Engineering a nanobody against a DUF86 domain-containing protein

One methionine on the target lies where two loops of a nanobody meet, touched by CDR2 and CDR3 alike. The target is a DUF86 domain-containing protein from the Bacteroidota/Chlorobiota group, and the binder is a 126-residue VHH. All structures and binding outcomes described here are computed, not measured.

Target sequence: MTLKKRNYRIYLEDIHLSMTRIVEYVGDISFDGFKQNHLIIDAVVRNFEIIGEASKNIPEQIKEKYPEIPWKKMYSLRNLMSHEYFGVDYEMIWEIITSDLPQNIKDMSKILKAE

Starting binder: QVQLVESGGGLVQAGGSLRLSCAVSGRTDTLSPFGWFRQAPGKEREFVAGIRKSGISTYVADSAKGRFTISRDNAKNSVYLQMDSLKPEDTALYYCAAQKTGWLRDIGDLENYEYWGQGTQVTVSS

Modelled complex:
Amino acid sequence: MTLKKRNYRIYLEDIHLSMTRIVEYVGDISFDGFKQNHLIIDAVVRNFEIIGEASKNIPEQIKEKYPEIPWKKMYSLRNLMSHEYFGVDYEMIWEIITSDLPQNIKDMSKILKAE
Amino acid sequence: QVQLVESGGGLVQAGGSLRLSCAVSGRTDTLSPFGWFRQAPGKEREFVAGIRKSGISTYVADSAKGRFTISRDNAKNSVYLQMDSLKPEDTALYYCAAQKTGWLRDIGDLENYEYWGQGTQVTVSS
Repeated sequence: MTLKKRNYRIYLEDIHLSMTRIVEYVGDISFDGFKQNHLIIDAVVRNFEIIGEASKNIPEQIKEKYPEIPWKKMYSLRNLMSHEYFGVDYEMIWEIITSDLPQNIKDMSKILKAE
Repeated sequence: QVQLVESGGGLVQAGGSLRLSCAVSGRTDTLSPFGWFRQAPGKEREFVAGIRKSGISTYVADSAKGRFTISRDNAKNSVYLQMDSLKPEDTALYYCAAQKTGWLRDIGDLENYEYWGQGTQVTVSS
């Protein structure tokens, strides 16, 4: 009997890695510093896009099992960034980075150990 | 345990002003943004104005720009909508709403708001 691969695990790893990278890129800078650093902004935006795209590939039963992760909002943020290229709300992005990502990373670590 | 309670609605003549208040209680540190929405009879609920907890930026729908101002008082856990130059078209049930933290916080997207007040009626007569 052949064990089947869990294809979606790769996407969980991508999400966790990209969340971790965003926090590392921002480091200890201030919001004013963030707004003025287009290199960091571009890197952060790219990683949010990776997170959102990867979330599409997570099975619905996994999303239902782990409701502490905002799966739908992760994809919706990617779509918003695509449609609002010149209108990106950097205050919103900053609130996600500073208020949500640290706990999301911990939650993703637990999910990766369980799956 | 989050509660939003609107007040300040009423009957006013066209050209007049009203100030709506939204008292927020519960775990307010986990809420951003706050928004005002309205629903006129026979119409869908629509975004009017929004503000993030930082208070740096405010957002006002095109139909209300120049006439309505949103603000907040963190010490009182309150959000306000100052409505000036009111028109009969502004007649609606006005709702205060809040999003829980958890990523996408598109201030104008009704689907992202998890907490809603009961609404306060604003009626503008000609």

Residues are numbered sequentially along each chain, without an antibody numbering scheme. The methionine is target Met92, in a largely helical site. Nearby, binder CDR2 meets target Asp89 and Glu91, while Ser32 of CDR1 hydrogen-bonds to target Glu95. In CDR3, Trp103 sits among mostly hydrophobic target residues. Each variant is built on, and compared with, the best design so far, called the current lead.

1. The binder receives p.Ser54Arg in CDR2 and p.Arg105Tyr in CDR3. Ser54 hydrogen-bonds to target Glu91, and Arg105 forms salt bridges with target Glu95 and Asp100. In this double mutant, predicted target binding is enhanced, and it becomes the current lead. Arg54 rests against target Phe31 and Glu91, with a backbone hydrogen bond to the latter. Tyr105 lies across target Lys73, Ser76, Leu77, Leu80 and Met92, hydrogen-bonding to Ser76, and binder Arg52 now pairs with Glu95. An aromatic ring plausibly suits this partly nonpolar patch, but neither replacement can be credited alone.

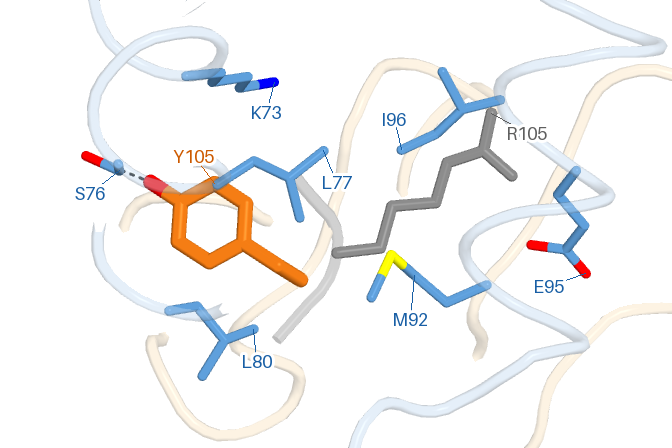
The p.Arg105Tyr replacement, with the old side chain in gray, the new one in orange, and target residues including Lys73, Ser76, Leu80 and Glu95 in blue. Each close-up shows one of several predicted models, with close polar atoms joined by dashes; only those that persist from model to model count as bonds in the text.

2. The replacement p.Ser57Asp alters a CDR2 serine that hydrogen-bonds to target Asp89 and Glu91. Introduced into this binder, it is a predicted setback for binding and is not kept. Asp57 retains a backbone bond to Glu91 but loses the side-chain bonds and sets its negative charge beside both carboxylates. Repulsion is the likely cause.

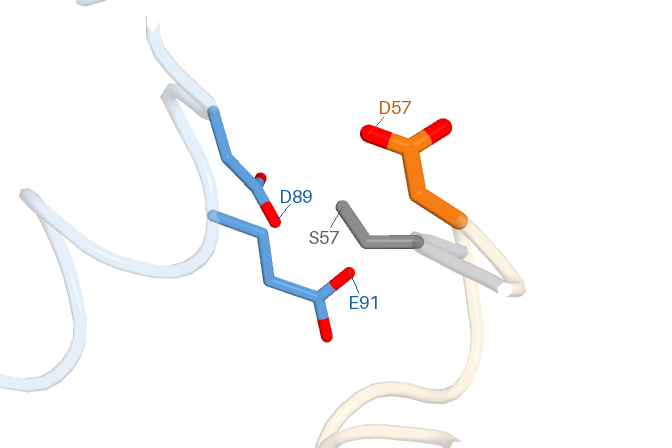
The p.Ser57Asp replacement with target Asp89 and Glu91.

3. In CDR2, p.Ile56Met changes a residue that leans on target Phe31 and bonds through its backbone to target Glu91. In this variant, modelled recognition of the target is about equal to that of the current lead, which stays in place. Methionine preserves both contacts, although binder Lys53 loses its backbone bond to target Glu95. Either nonpolar side chain seems able to cover the phenylalanine.

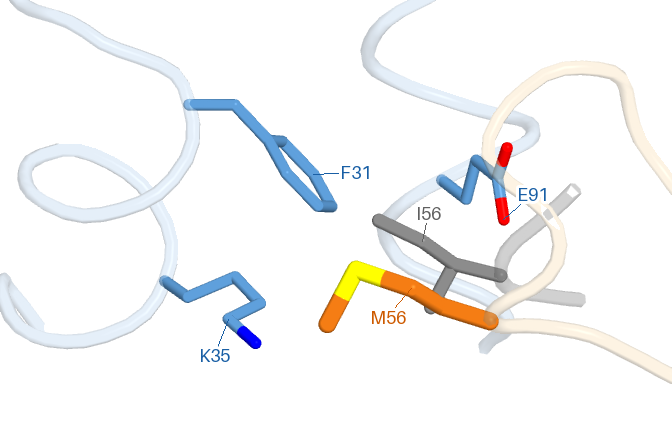
The p.Ile56Met replacement with target Phe31, Lys35 and Glu91.

4. The replacement p.Lys53Gly removes a CDR2 side chain from a residue whose only contact is that backbone bond to target Glu95. This change is expected to lower affinity sharply and is discarded. No reliable model of the complex emerges. The contacts do not explain this, since variant 3 loses the same bond harmlessly. Glycine may make the loop too flexible to hold its shape.

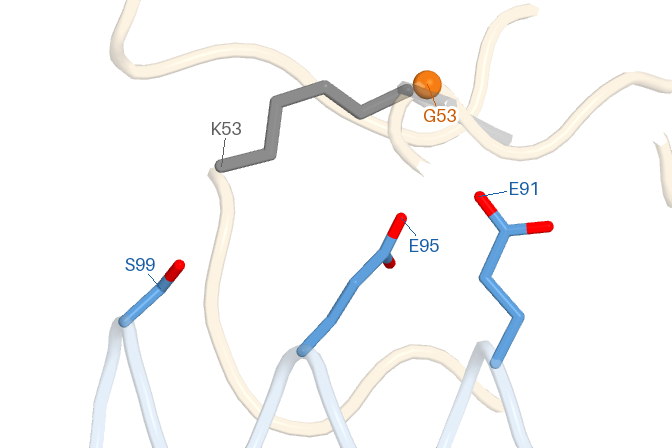
The p.Lys53Gly variant laid onto the earlier design's pose, with target Glu91, Glu95 and Ser99.

5. With p.Arg52Glu, the charge of a CDR2 residue is reversed. Arg52 forms salt bridges with target Asp89 and Glu95 and lies against target Glu91 and Met92. The binder may well bind far less avidly, and the current lead is retained. The variant cannot be placed on the target with confidence. A carboxylate here would probably forfeit the salt bridges and be repelled by the acidic surroundings.

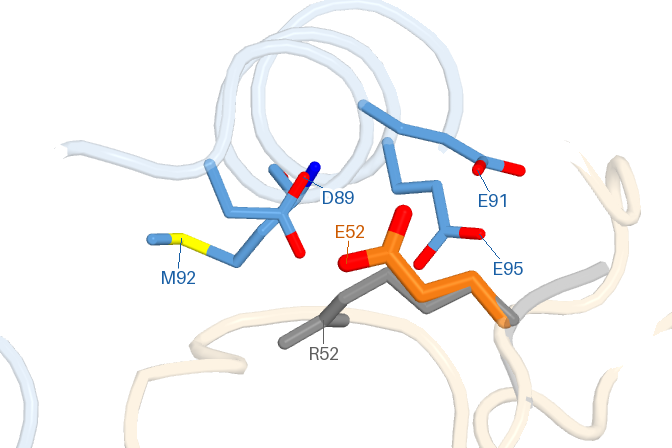
The p.Arg52Glu variant laid onto the earlier design's pose, with target Asp89, Glu91, Met92 and Glu95.

6. Two glycines change together, through p.Gly55Asn in CDR2 and p.Gly102Asn in CDR3. Gly55 only grazes target Glu91, whereas the Gly102 backbone hydrogen-bonds to target Lys73 and Asp100. The mutant shows diminished predicted binding and is set aside. Asn55 remains marginal, and Asn102 touches target Pro70 but gives up the Asp100 bond. Binder Lys53 and Arg54 also lose their backbone bonds to the target. Glycine permits conformations that other residues resist, so either loop may be disturbed.

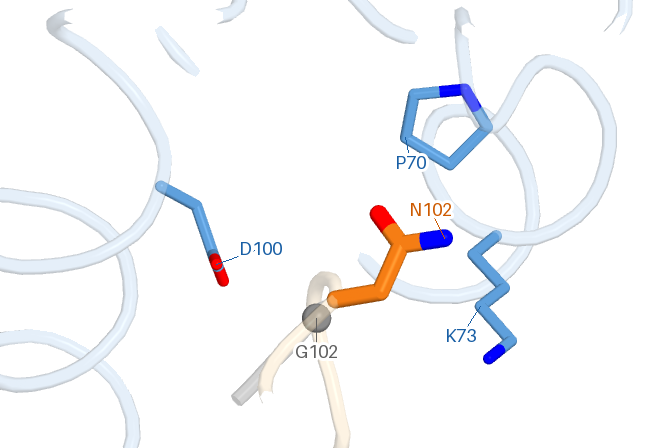
The p.Gly102Asn replacement with target Pro70, Lys73 and Asp100.

7. The pair p.Gly55Tyr and p.Ile56Asn remodels CDR2, where Gly55 skims target Glu91 and Ile56 contacts both Glu91 and target Phe31. Together they are a computed setback for binding, and neither is kept. Tyr55 reaches target Phe31, Glu91 and Trp94, while Asn56 is left almost out of contact. Binder Ser32 and Arg52 both let go of target Glu95. The new aromatic packing apparently fails to repay these losses, though the two replacements cannot be judged separately.

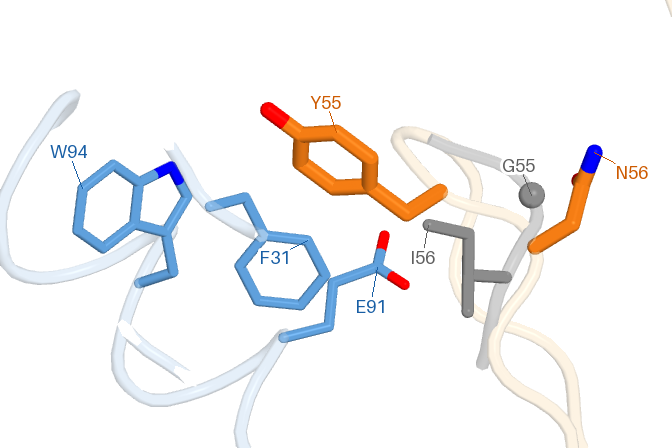
The p.Gly55Tyr and p.Ile56Asn replacements with target Phe31, Glu91 and Trp94.

8. In CDR3, p.Thr101Asn replaces a threonine that rests on target Ser99. Predicted recognition is poorer in this variant than in the current lead, so threonine stays. Asn101 finds no lasting partner, and binder Gly102 loses its backbone bond to target Asp100. The branched threonine may help to position this stretch of the loop.

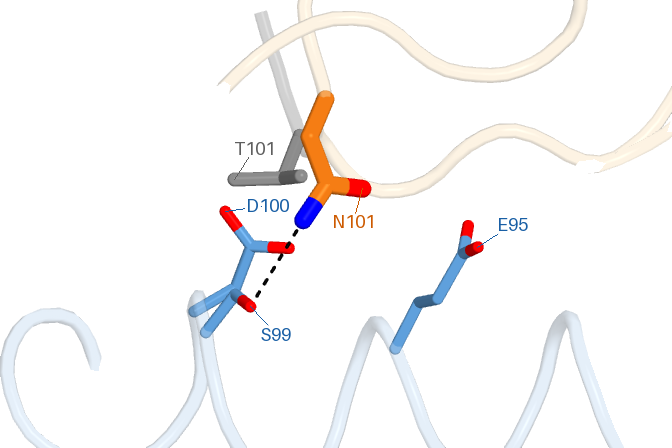
The p.Thr101Asn replacement with target Glu95, Ser99 and Asp100.

9. The replacement p.Leu104Asn concerns a CDR3 leucine that, in the current lead, only brushes target Met92. It is expected to raise affinity greatly, and the variant becomes the current lead. Yet binder Asn104 makes only glancing contact with target Lys73 and Met92, and binder Tyr105 loses its contact with target Leu77. The contacts do not account for the gain. One possibility is that the loop settles more easily without a bulky, poorly engaged leucine.

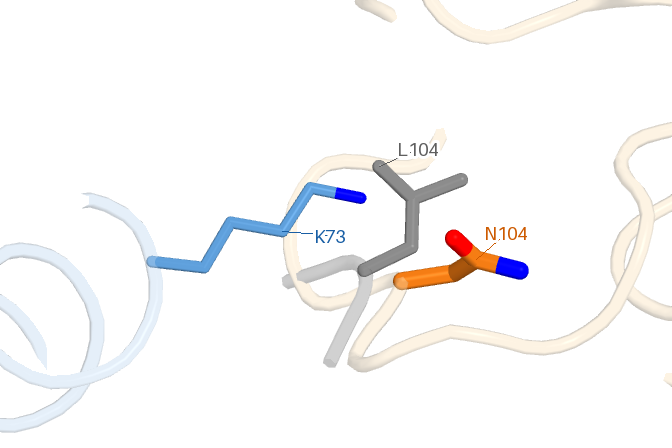
The p.Leu104Asn replacement with target Lys73.

10. Both p.Arg52Lys and p.Arg54Trp are made in CDR2. Arg52 bridges target Asp89 and Glu95, and Arg54 lies on target Phe31 and Glu91. With these changes, the binder may well bind much less avidly, and both arginines are retained. The model offers no dependable binding arrangement. Lysine keeps the charge but lacks the broad hydrogen-bonding group of arginine, while tryptophan adds rigid bulk and removes a charge. Either could be responsible.

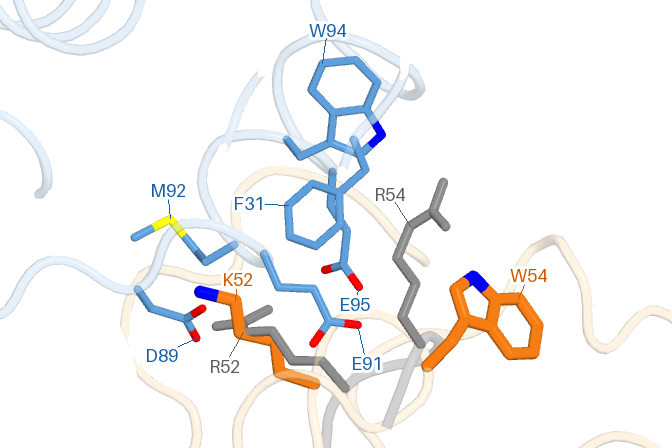
The p.Arg52Lys and p.Arg54Trp variant laid onto the earlier design's pose, with target residues including Phe31, Asp89, Glu91 and Glu95.

11. The replacement p.Ile56Arg puts a charge at the CDR2 position that covers target Phe31 and bonds to target Glu91 through its backbone. Modelled target binding is preserved in the mutant, and the current lead is unchanged. Arg56 keeps both contacts and adds a salt bridge to target Asp32, but it also approaches the positive target Lys35. Attraction and repulsion may roughly cancel.

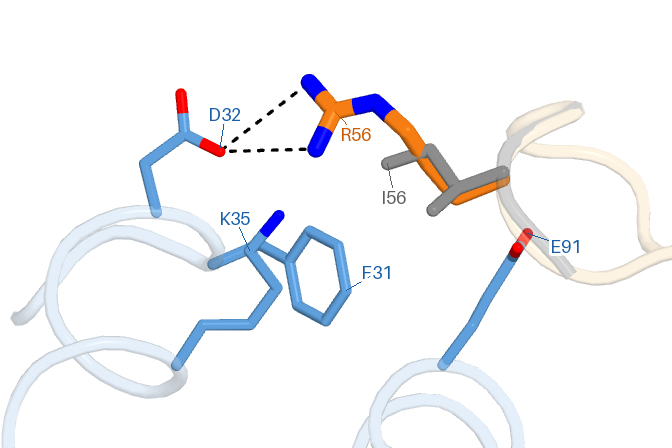
The p.Ile56Arg replacement with target Phe31, Asp32, Lys35 and Glu91.

12. In CDR3, p.Trp103Tyr substitutes a smaller aromatic ring. Trp103 nestles among target Phe48, Pro70, Lys73, Met74, Leu77, Ile96, Asp100 and Leu101, hydrogen-bonding to target Asn104 and, through its backbone, to Asp100. The replacement is a predicted setback for binding and is not adopted. Tyrosine keeps these hydrogen bonds but no longer reaches Phe48 or Leu101, and binder Tyr59 loses its bond to target Asp89. The smaller ring probably leaves the pocket underfilled.

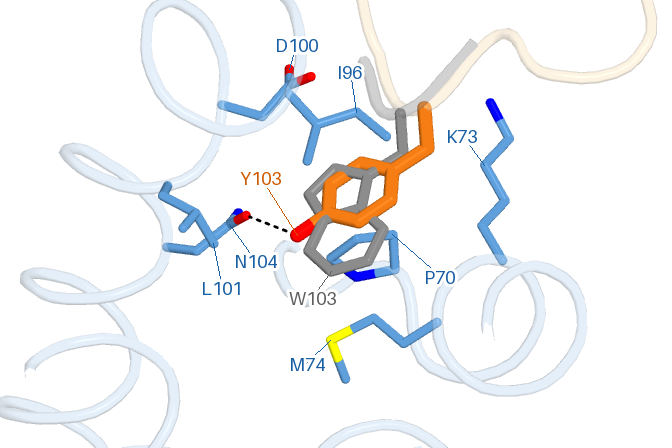
The p.Trp103Tyr replacement with target residues including Pro70, Met74, Ile96, Leu101 and Asn104.

13. The replacement p.Asn104Ala trims the binder asparagine that lightly touches target Lys73 and Met92. Computed recognition in this variant matches that of the current lead, which keeps its asparagine. Ala104 has only a faint contact with Met92. Since the amide is dispensable, the gain in variant 9 probably owes more to removing leucine than to adding asparagine.

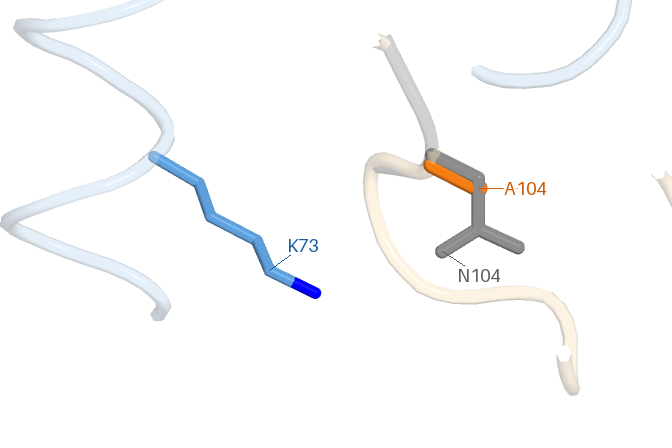
The p.Asn104Ala replacement with target Lys73.

14. Made alone, p.Gly102Ser adds a small side chain where the CDR3 backbone bonds to target Lys73 and Asp100. It is expected to lower affinity and is not carried forward. Ser102 gains a hydrogen bond to target Glu95, and binder Thr101 gains one to Asp100. However, the backbone bond to Lys73 disappears, as do the bonds from binder Trp103 to Asp100 and from binder Tyr105 to target Ser76. Even a small side chain seems to unsettle the loop, which is consistent with variant 6.

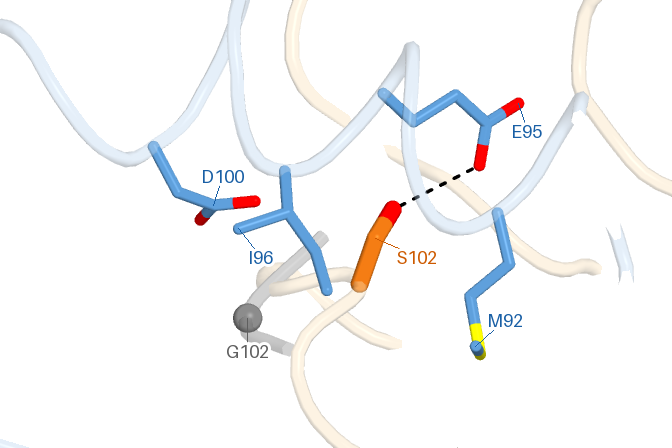
The p.Gly102Ser replacement with target Met92, Glu95, Ile96 and Asp100.

15. The replacement p.Tyr105Trp enlarges the CDR3 ring that covers target Lys73, Ser76, Leu80 and Met92 and hydrogen-bonds to Ser76. With it, the binder may well bind about as avidly as before, so tyrosine remains. Trp105 occupies much the same patch, adds target Leu77 and hydrogen-bonds to the backbone of Lys73 instead. This surface appears to accept either aromatic residue.

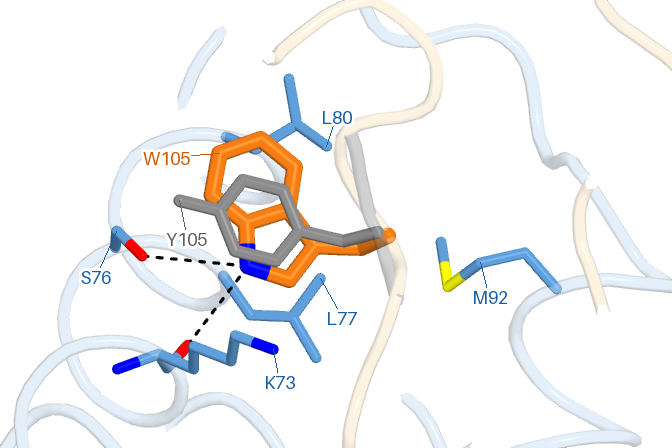
The p.Tyr105Trp replacement with target Lys73, Ser76, Leu77, Leu80 and Met92.

16. With p.Trp103Ile, an aliphatic side chain replaces the indole in the target pocket lined by Phe48, Met74, Ile96 and Leu101. The mutant's predicted binding is greatly diminished, and it is dropped. No trustworthy placement on the target is found. Isoleucine is hydrophobic, but it is probably too short to fill the pocket, and its side chain cannot hydrogen-bond to target Asn104.

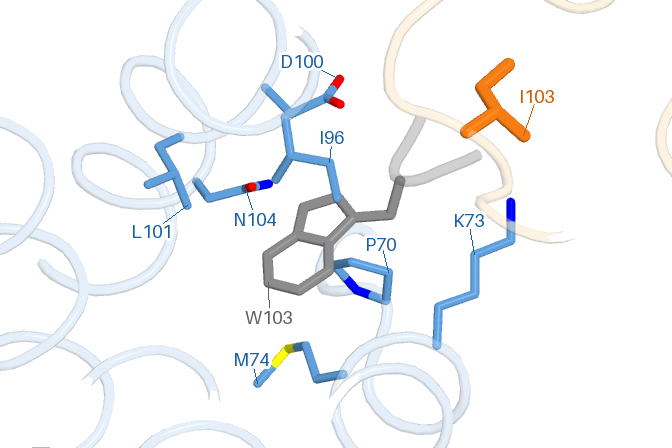
The p.Trp103Ile variant laid onto the earlier design's pose, with target residues including Met74, Ile96, Leu101 and Asn104.

17. The replacement p.Trp103Val puts a still smaller residue in place of the tryptophan that spans the same pocket. Introduced into this binder, it is a severe predicted setback, and tryptophan stays. The modelled complex is again too uncertain to yield contacts. The order of tryptophan, then tyrosine, then the aliphatic residues suggests that the pocket prefers a large, flat ring bearing a hydrogen-bond donor.

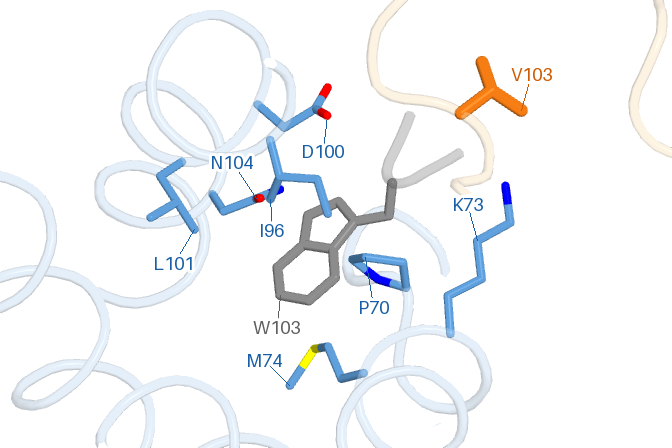
The p.Trp103Val variant laid onto the earlier design's pose, with target residues including Pro70, Met74, Ile96 and Leu101.

18. In CDR2, p.Ser57Asn exchanges the serine that hydrogen-bonds to target Asp89 and Glu91 for a neutral amide. Predicted recognition in this variant is improved over the current lead, which it replaces. Asn57 bonds to Glu91 through both side chain and backbone, and binder Ile56 now presses against Glu91 too. Against this, position 57 and binder Arg52 lose their bonds to Asp89, and binder Arg54 loses its Phe31 contact and its backbone bond to Glu91. The contacts thus explain the gain only partly. Still, the contrast with the similarly shaped aspartate of variant 2 suggests that a neutral donor suits this acidic spot.

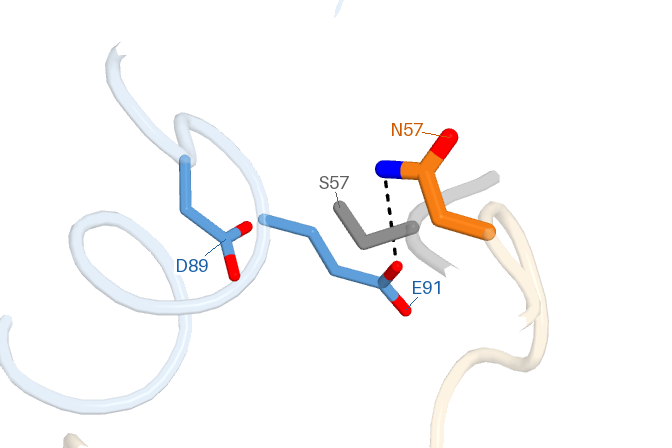
The p.Ser57Asn replacement with target Asp89 and Glu91.

Variant 18 is the best design overall, carrying p.Ser54Arg, p.Ser57Asn, p.Leu104Asn and p.Arg105Tyr. It is predicted to bind far better than the starting nanobody, and its interface is modelled with confidence. In that model, binder Arg54 rests on target Trp94, and binder Asn104 hydrogen-bonds to target Lys73.

Final binder: QVQLVESGGGLVQAGGSLRLSCAVSGRTDTLSPFGWFRQAPGKEREFVAGIRKRGINTYVADSAKGRFTISRDNAKNSVYLQMDSLKPEDTALYYCAAQKTGWNYDIGDLENYEYWGQGTQVTVSS

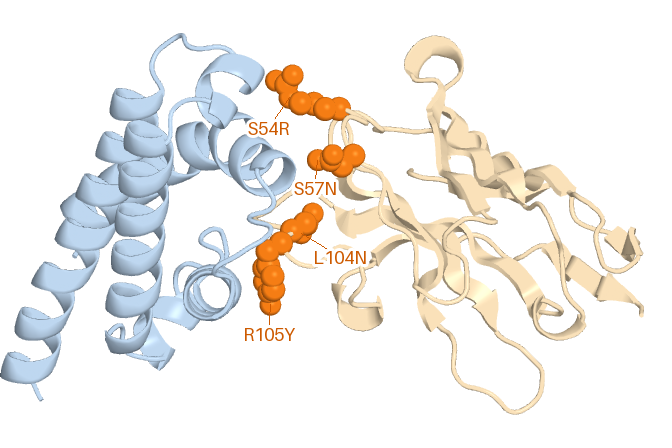
The whole final complex, with the target in pale blue, the binder in pale orange and the side chains that differ from the start as orange spheres.

Against this target, the predictions favor a binder that fills the hydrophobic pocket and complements the acidic surface nearby. In CDR3, they favor tryptophan at 103 for the pocket, preceded by threonine at 101 and glycine at 102. Position 104 does better with asparagine or alanine than with leucine, and position 105 accepts tyrosine or tryptophan over target Ser76, Leu80 and Met92. In CDR2, they favor arginine at 52 facing target Glu95 and a neutral donor, preferably asparagine, at 57 beside target Glu91. Position 56 can cover target Phe31 with isoleucine, methionine or arginine. Arginine at 54 and glycine at 55 are reasonable to keep, although neither position is varied alone. The changes that the predictions warn against are negative charge at binder positions 52 and 57, glycine at 53, a side chain at 102 and a smaller residue at 103.